Researcher: The target is a periplasmic heavy metal sensor from Bacteroidota, possibly just one domain: MNLRNMLCSLAFLLCGMCTRAQSLSSLNLDTLVQREADSMMLRLKLTEKQRETVKSLQQAYYASVLALPATLTIDERTTRFTALVAKRDASLRQALTEAQWTVHQAYMDQRKQATQQAISERRNRHKQQLQNQ

The starting design is a 66-residue minibinder: MNDKEKLLKKFDEIKEELGAALAILFYEQFFEQYKKYSSSKEALEDFEYMLGFIKEEAEEIEEEEQ

Predicted starting complex, target first:
């Protein structure tokens, strides 16, 4: 028995007791909203009232994204998605103090940069793998 | 099939694979980047790298919750 077969067997057993092995969708929207609201509360020092407002804004934003029609072209989806982000951000800015908003913007910029770097690193690793074949 | 149609097909495939929560995380990353590409071909080339990153993030989230 090799390590790969042992790992597959363990993942299959977990699937029999929960849905993790069947789908990465075990993370649901409510958990995502809760996780994001808690993270923002700690990072921005939100009041409890602000935390509840952020949860509601995130829930509404996610519902709007999921309601985008499947028949849209990619360019139409991009335009509509951009508008939804702008609407969510305007609502967040109204719910936050200027100091909180500044910290939030800095975090989002840092997160975007980190994500872009991670994607570039994956691309570079893949190119190196092709060169080493 | 043109590159924009290929992108839509890939979107439909990953929505079913990822589920709603992870699809939203992917959409946020993808559409932010898509505005910066000069062509749909560039977006197709990076699609799998973005998807791989999101799957790694999802696995880390699930491990933290356990």
């Amino acid at each position: 028995m090799n390590l790969r077969n042992m790992l597959c067997s363990l993942a299959f057993l977990l699937c029999g007791m929960c849905t993790r092995a069947q789908s990465l969708s075990s993370l649901n929207l409510d958990t995502l909203v809760q996780r994001e609201a808690d993270s923002m509360m700690l990072r921005l020092k939100l009041t409890e009232k602000q935390r509840e407002t952020v949860k509601s804004l995130q829930q509404a934003y996610y519902a709007s994204v999921l309601a985008l029609p499947a028949t849209l072209t990619i360019d139409e989806r991009t335009t509509r998605f951009t508008a939804l982000v702008a609407k969510r951000d305007a609502s967040l800015r109204q719910a936050l103090t200027e100091a909180q908003w500044t910290v939030h913007q800095a975090y989002m910029d840092q997160r975007k940069q980190a994500t872009q770097q991670a994607i570039s690193e994956r691309r570079n690793r893949h190119k190196q793998q092709l060169q080493n074949q | 099939m043109n590159d924009k149609e290929k992108l839509l097909k890939k979107f439909d495939e990953i929505k079913e694979e990822l589920g709603a929560a992870l699809a939203i995380l992917f959409y946020e990353q993808f559409f932010e980047q898509y505005k910066k590409y000069s062509s749909s071909k560039e977006a197709l080339e990076d699609f799998e790298y973005m998807l791989g990153f999101i799957k790694e993030e999802a696995e880390e989230i699930e491990e933290e919750e356990q």

Where does it sit?

Modeller: On a mostly helical surface. Binder helix 1 meets target I74 and R77. Helix 2 runs from the target's leucines around L29, past Y61 and F81, to K112 and Q116. Helix 3 reaches target I119, R122, R123 and R35. Every structure and effect here is a computed prediction, not a measurement.

Researcher: Taking the best design so far as the parent each time, is binding better after L22D+E56Y?

Modeller: No, it's predicted to be far worse. Binder L22, in helix 2, loses its packing against target L24, and Y56, in helix 3, gives up a salt bridge to target R122. Neighbouring binder alanines lose contacts too. Aspartate plausibly suits that leucine-rich patch poorly, but neither mutation is isolated.

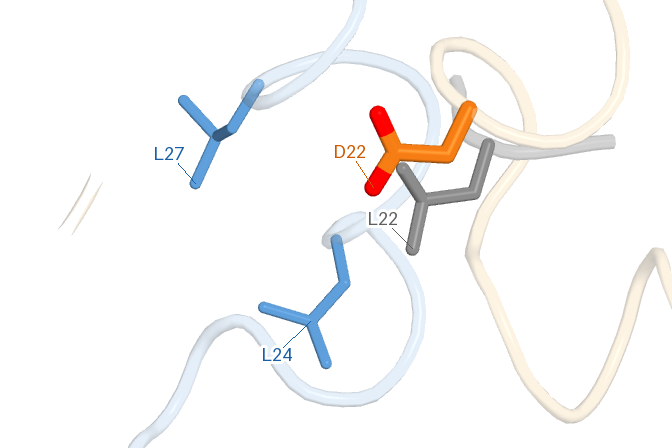
L22D near target L24 and L27, with the old side chain gray, the new one orange and target residues blue. Here and below, any dashes link polar atoms that lie close in one sampled model; the description keeps to bonds found in a majority of the models.

Researcher: Suppose E32N+E62K were introduced. What would happen?

Modeller: Probably little change in predicted binding, so the parent stays. Binder E32 loses its salt bridge to target K112, and E62 its hydrogen bond to target S26. Both replacements only graze the target, suggesting these polar links are dispensable.

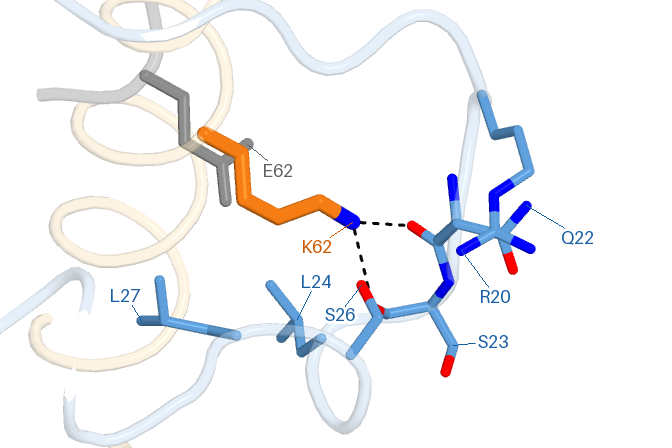
E62K near target Q22, S23, S26 and L27.

Researcher: Claim: E65Q and the parent bind about equally. True or false?

Modeller: False; the variant is predicted to bind better and becomes the parent. This removes a charge at the end of helix 3, though both side chains only brush target T31. Elsewhere, binder K15 gains a hydrogen bond to the target's L66 backbone, and binder I24 reaches target L29. The local contacts don't explain the gain.

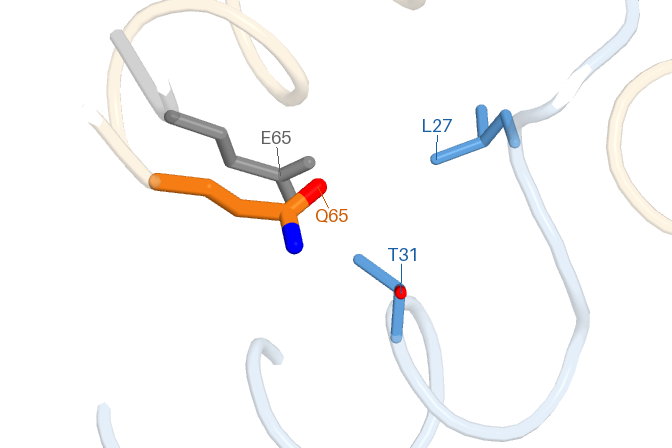
E65Q near target L27 and T31.

Researcher: Predict the outcome of E56V on complex formation.

Modeller: It's predicted to be essentially unaffected, and the parent stays. Valine cannot keep the salt bridge to target R122 and hardly reaches it, so that bridge seems to contribute little.

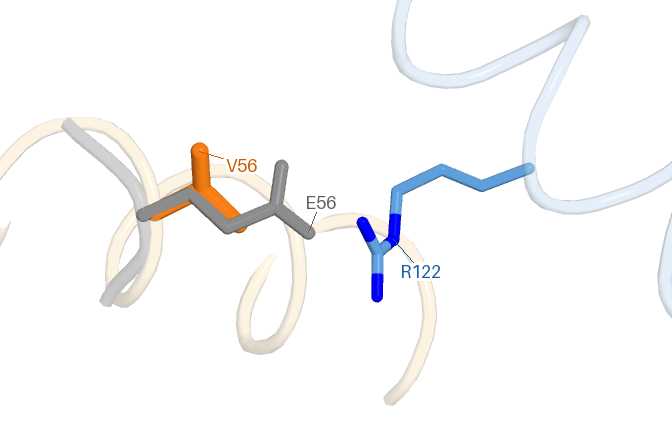
E56V near target R122.

Researcher: Would K4R+K15Q+A21Y+E62K hurt binding?

Modeller: Yes, it's predicted to hurt badly. Binder R4 keeps the salt bridge to target D75 but loses packing on I74, while Q15 and K62 lose hydrogen bonds to the target backbone. Y21 puts a large ring where alanine nestled against target L27, N28 and L32, and reaches target E36. The binder shifts, perhaps from that bulk, though the cause isn't isolated.

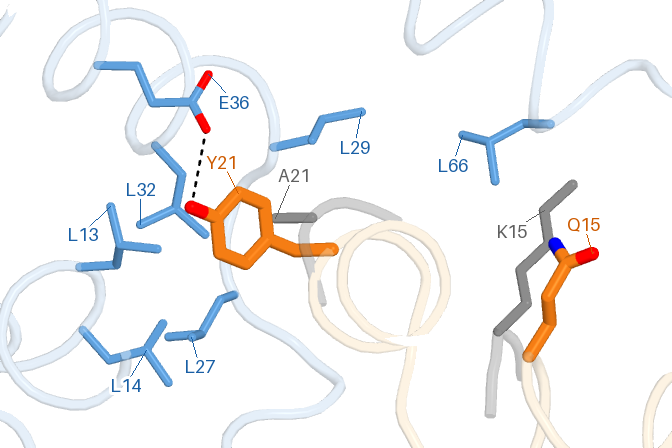
A21Y and K15Q with target L27, L29, L32, E36 and L66.

Researcher: Can I order K4F+A21E+K36N+I61V without worrying about losing binding?

Modeller: No, predicted binding drops sharply. In the parent, binder K4 pairs with target D75, A21 sits among target leucines, K36 hydrogen-bonds to target Q116, and I61 lies against target R35. A charge among those leucines could be costly, but the variant's placement is too uncertain to read new contacts.

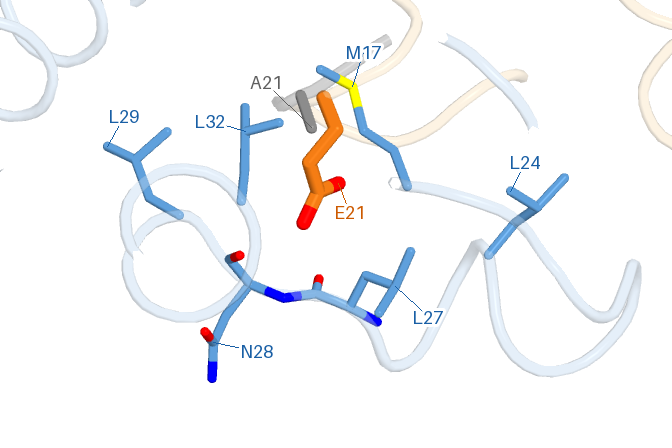
A21E near target L27, N28, L29 and L32.

Researcher: Is binding better after Q29M?

Modeller: Not better; it's predicted to be about unchanged, so the parent stays. Methionine in helix 2 lies against target T115 and I119 just as glutamine does. Extra hydrophobicity apparently adds little here.

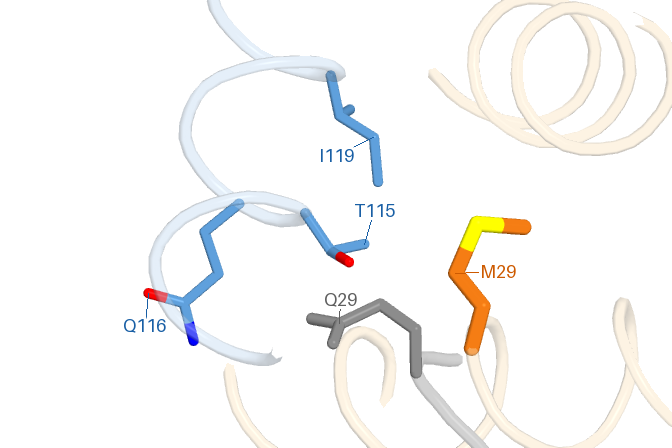
Q29M near target T115, Q116 and I119.

Researcher: Suppose we introduce L22N+E28R+D46E+E59Y. What happens?

Modeller: Predicted binding weakens greatly. Binder E28, midway along helix 2, hydrogen-bonds to target Y61; R28 instead engages target E36 and Y62. Binder N22 bonds to the target's L24 backbone, E46 keeps the salt bridge to target R123, and Y59 finds no lasting partner. The binder moves, and helix 1 loses contacts with target R77. The charge reversal is one suspect.

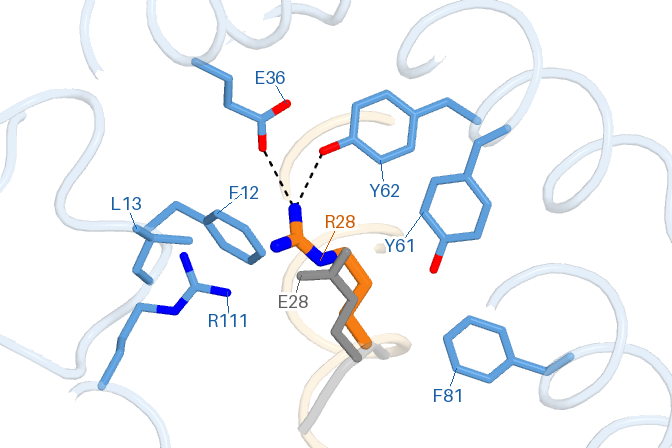
E28R with target E36, Y61, Y62 and F81.

Researcher: Claim: E56D binds about as well as the parent. True or false?

Modeller: True, according to the prediction, and the parent stays. The shorter acid still pairs with target R122. Binder K15 loses its backbone hydrogen bond, as with Q29M, so that bond looks nonessential.

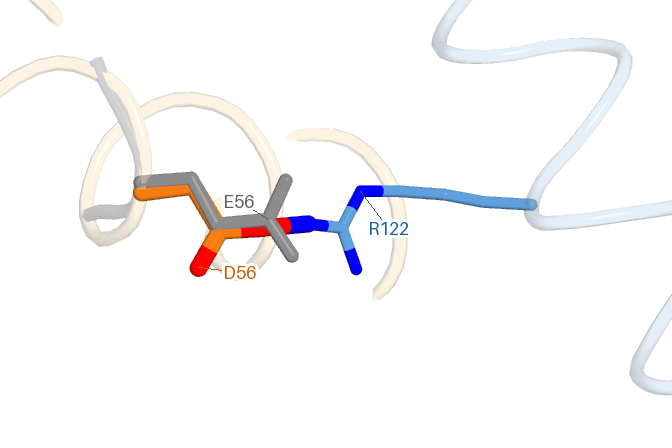
E56D near target R122.

Researcher: What is the prediction for complex formation with K4E+I24L+F31I+F53Y?

Modeller: It's predicted to be strongly disfavoured. Binder E4 loses the pairing with target D75, as expected for two acids. Binder L24 keeps isoleucine's partners, but I31 loses target R77, and Y53 keeps only A118 of phenylalanine's patch on target T115, A118 and I119. The binder shifts, and any of these losses could contribute.

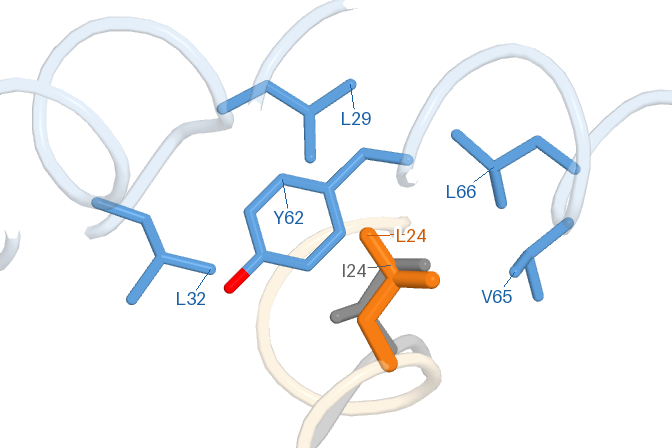
I24L with target L29, Y62, V65 and L66.

Researcher: Would Y34E hurt how the binder sticks?

Modeller: Yes, it's predicted to hurt severely. Binder Y34, in helix 2, covers target I74 and T78 and hydrogen-bonds to D75. Glutamate pairs with target K112 instead, the binder repositions, and its K4 loses target I74 and D75. This lone mutation suggests the ring helps seat the binder in a way a new salt bridge cannot replace.

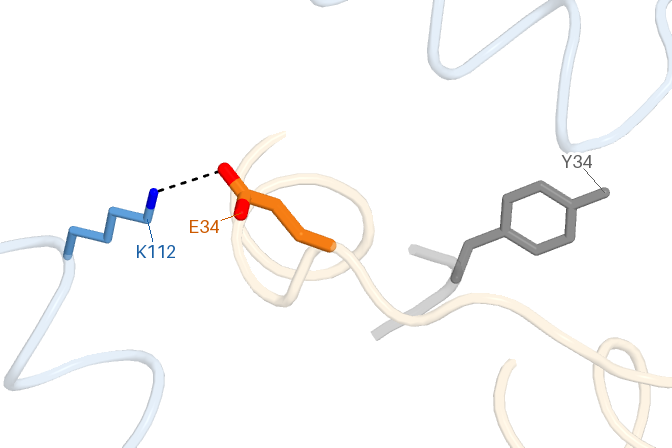
Y34E with target K112, the old binder laid onto the new pose.

Researcher: Can I safely order K4M+E28D?

Modeller: No, predicted binding drops. Binder M4 cannot form the salt bridge to target D75 and only skims I74. Binder D28 still hydrogen-bonds to target Y61 but no longer lies against F81, and the binder shifts. Either the lost charge or the shorter reach could be responsible.

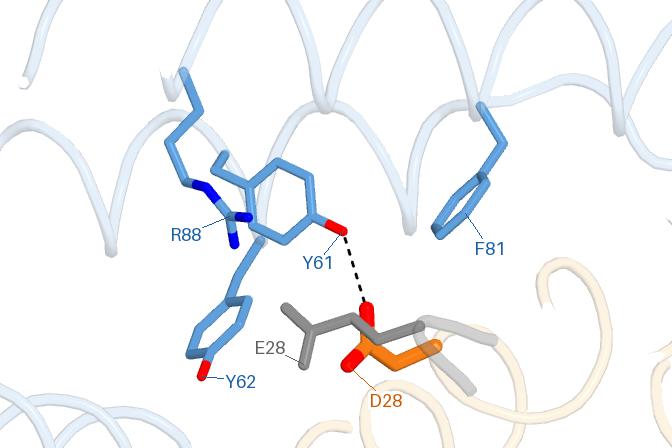
E28D near target Y61 and F81.

Researcher: Is binding better after E28A+E32A+M50F+E59H?

Modeller: No, it's computed to be much worse. The alanines give up the hydrogen bond to target Y61 and the salt bridge to target K112, and the binder moves. Binder F50 keeps methionine's contact with target I119, while H59 stays unengaged. Since the earlier E32N variant holds steady, E28A is the likelier culprit of the two alanines, though M50F could also matter.

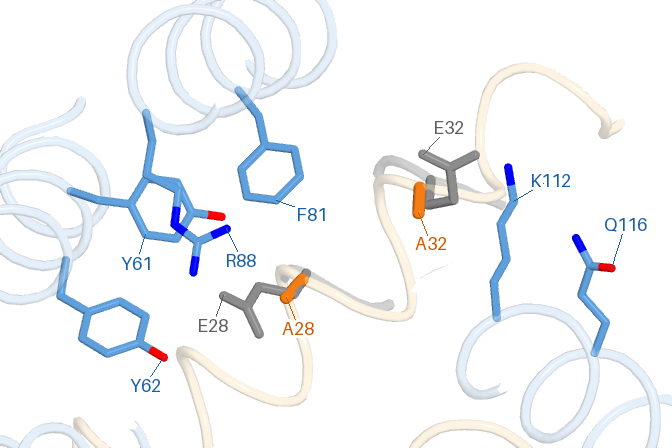
E28A and E32A near target Y61, F81 and K112.

Researcher: Suppose Q65L went in. What would binding do?

Modeller: Little change is predicted, and the parent stays. Leucine rests against target T31, which glutamine only brushes. Both fare similarly, so the advantage over glutamate may come from removing the charge.

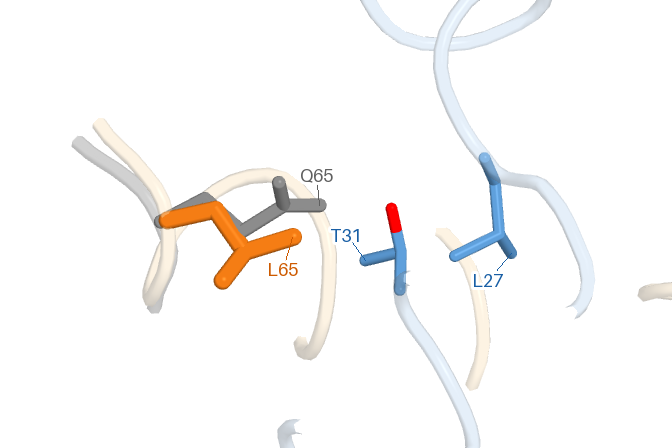
Q65L near target L27 and T31.

Researcher: Claim: Y27L+F31Q+Q33Y+F53V matches the parent. True or false?

Modeller: False; it's predicted to bind far worse. Binder F31 spans target R77, T78 and F81; glutamine hydrogen-bonds to T78 but loses R77. Binder L27 makes only glancing contact, like the tyrosine, and V53 loses target T115. Binder Y33 gains contacts with target Q116 and I119, but these apparently cannot offset the loss of aromatic rings elsewhere.

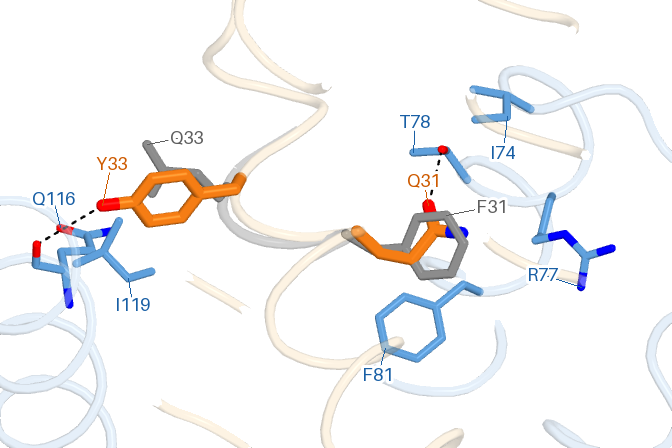
F31Q and Q33Y with target R77, T78, F81, Q116 and I119.

Researcher: Predict the effect of Y27F+F31L on complex formation.

Modeller: It's predicted to be heavily disfavoured. Binder F27 lacks the hydroxyl and just grazes target F81, while L31 loses target T78. The binder shifts, and its L8 and D12 lose target R77. Isoleucine, glutamine and leucine at binder position 31 all accompany large drops, hinting that the broad ring matters, though none appears alone.

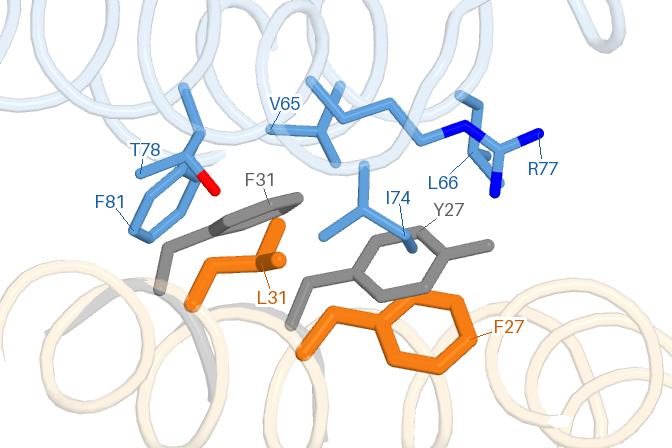
F31L and Y27F near target V65, R77, T78 and F81.

Researcher: Would Q29R+E62L hurt binding?

Modeller: No, it's predicted to help, and this becomes the parent. Binder R29 hydrogen-bonds to target T115 and lies against R111 despite their like charges. Binder L62 trades a hydrogen bond to the target's L27 backbone for packing against that leucine, plausibly a good match for a greasy patch. Either mutation could supply the gain.

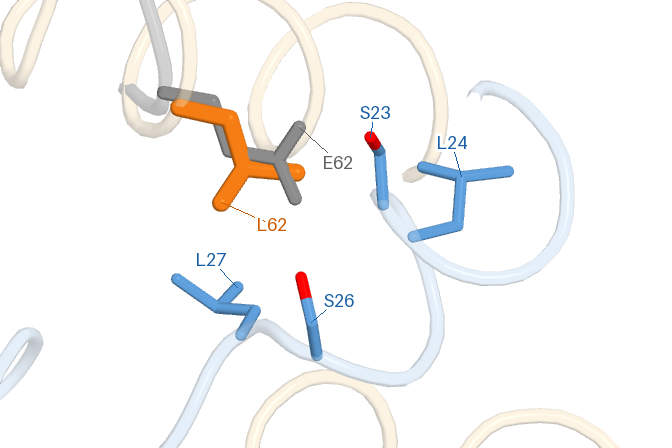
E62L near target L24 and L27.

Researcher: Can I order L7I+L8Q+F11L+I24V without losing binding?

Modeller: Yes, binding is predicted to improve, making this the parent. In helix 1, I7 sits more firmly against target I74. Q8 replaces glancing contacts with hydrogen bonds to target R77 and the L72 backbone, while L11 eases away from R77. Binder V24 keeps target Y62 and L66 but loses L32 and V65, and binder Y27 gains a hydrogen bond to target R77. Better polar pairing around that arginine may explain it, but no mutation is isolated.

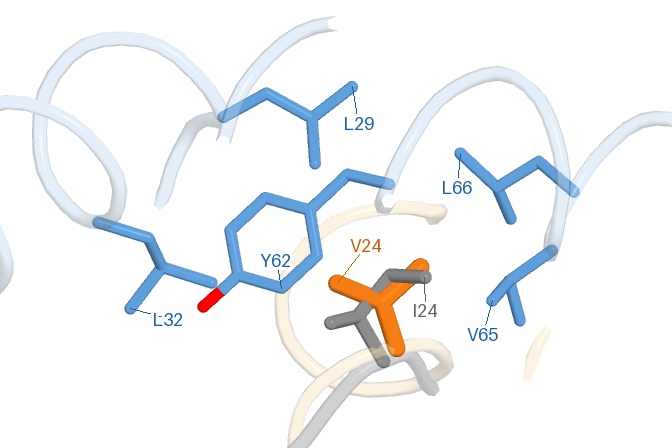
I24V with target L32, Y62, V65 and L66.

Researcher: Is binding better after K36F?

Modeller: Not better; predicted binding is about the same, so the parent stays. At this helix 2 position both side chains only skim target K112 and Q116, so the ring seems to find nothing to cover.

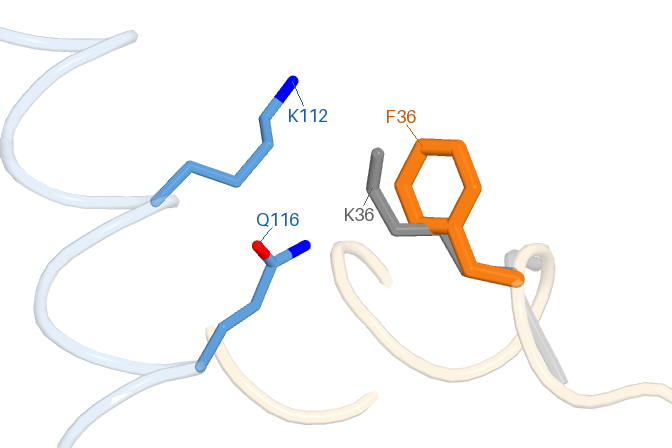
K36F near target K112 and Q116.

Researcher: Which design comes out best overall?

Modeller: The one carrying L7I+L8Q+F11L+I24V+Q29R+E62L+E65Q, predicted to bind far better than the start, with a confidently modelled interface: MNDKEKIQKKLDEIKEELGAALAVLFYERFFEQYKKYSSSKEALEDFEYMLGFIKEEAEEILEEQQ

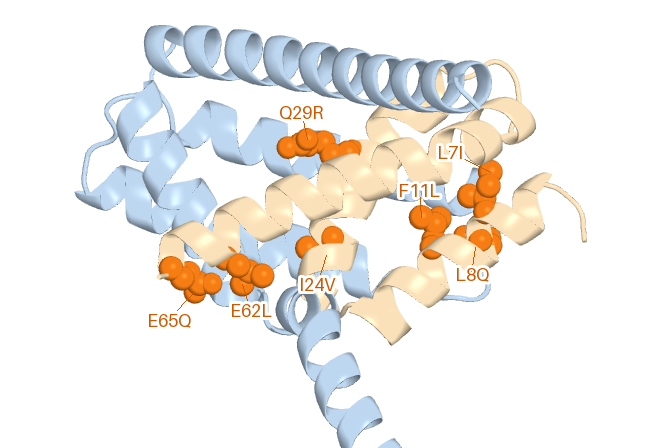
The final complex, target pale blue and binder pale orange, with side chains that differ from the start as orange spheres.

Researcher: So what does this target want from a binder?

Modeller: The predictions favour aromatic cover over target I74, T78 and F81, from binder Y34 and F31. The evidence is most direct for Y34; most other preferences are inferred from combined mutations.

Around that core, they favour binder K4 opposite target D75, and Q8, D12 and Y27 as polar partners for target R77. Binder position 28 seems to need glutamate's length and charge: in the final model it lies against target Y61 and F81 and pairs with R88 and R111. The target's leucine-rich stretch suits a small binder A21 and hydrophobic L22 and L62. Binder F53 covers target T115 and A118, with R29 bonding to T115, and position 65 does better uncharged. Positions 36 and 56 tolerate the single mutations tried.

The predictions argue against replacing the core rings, putting charge or bulk at binder position 21 or polar residues at 22, removing the positive charge at 4, and shortening or reversing the acid at 28.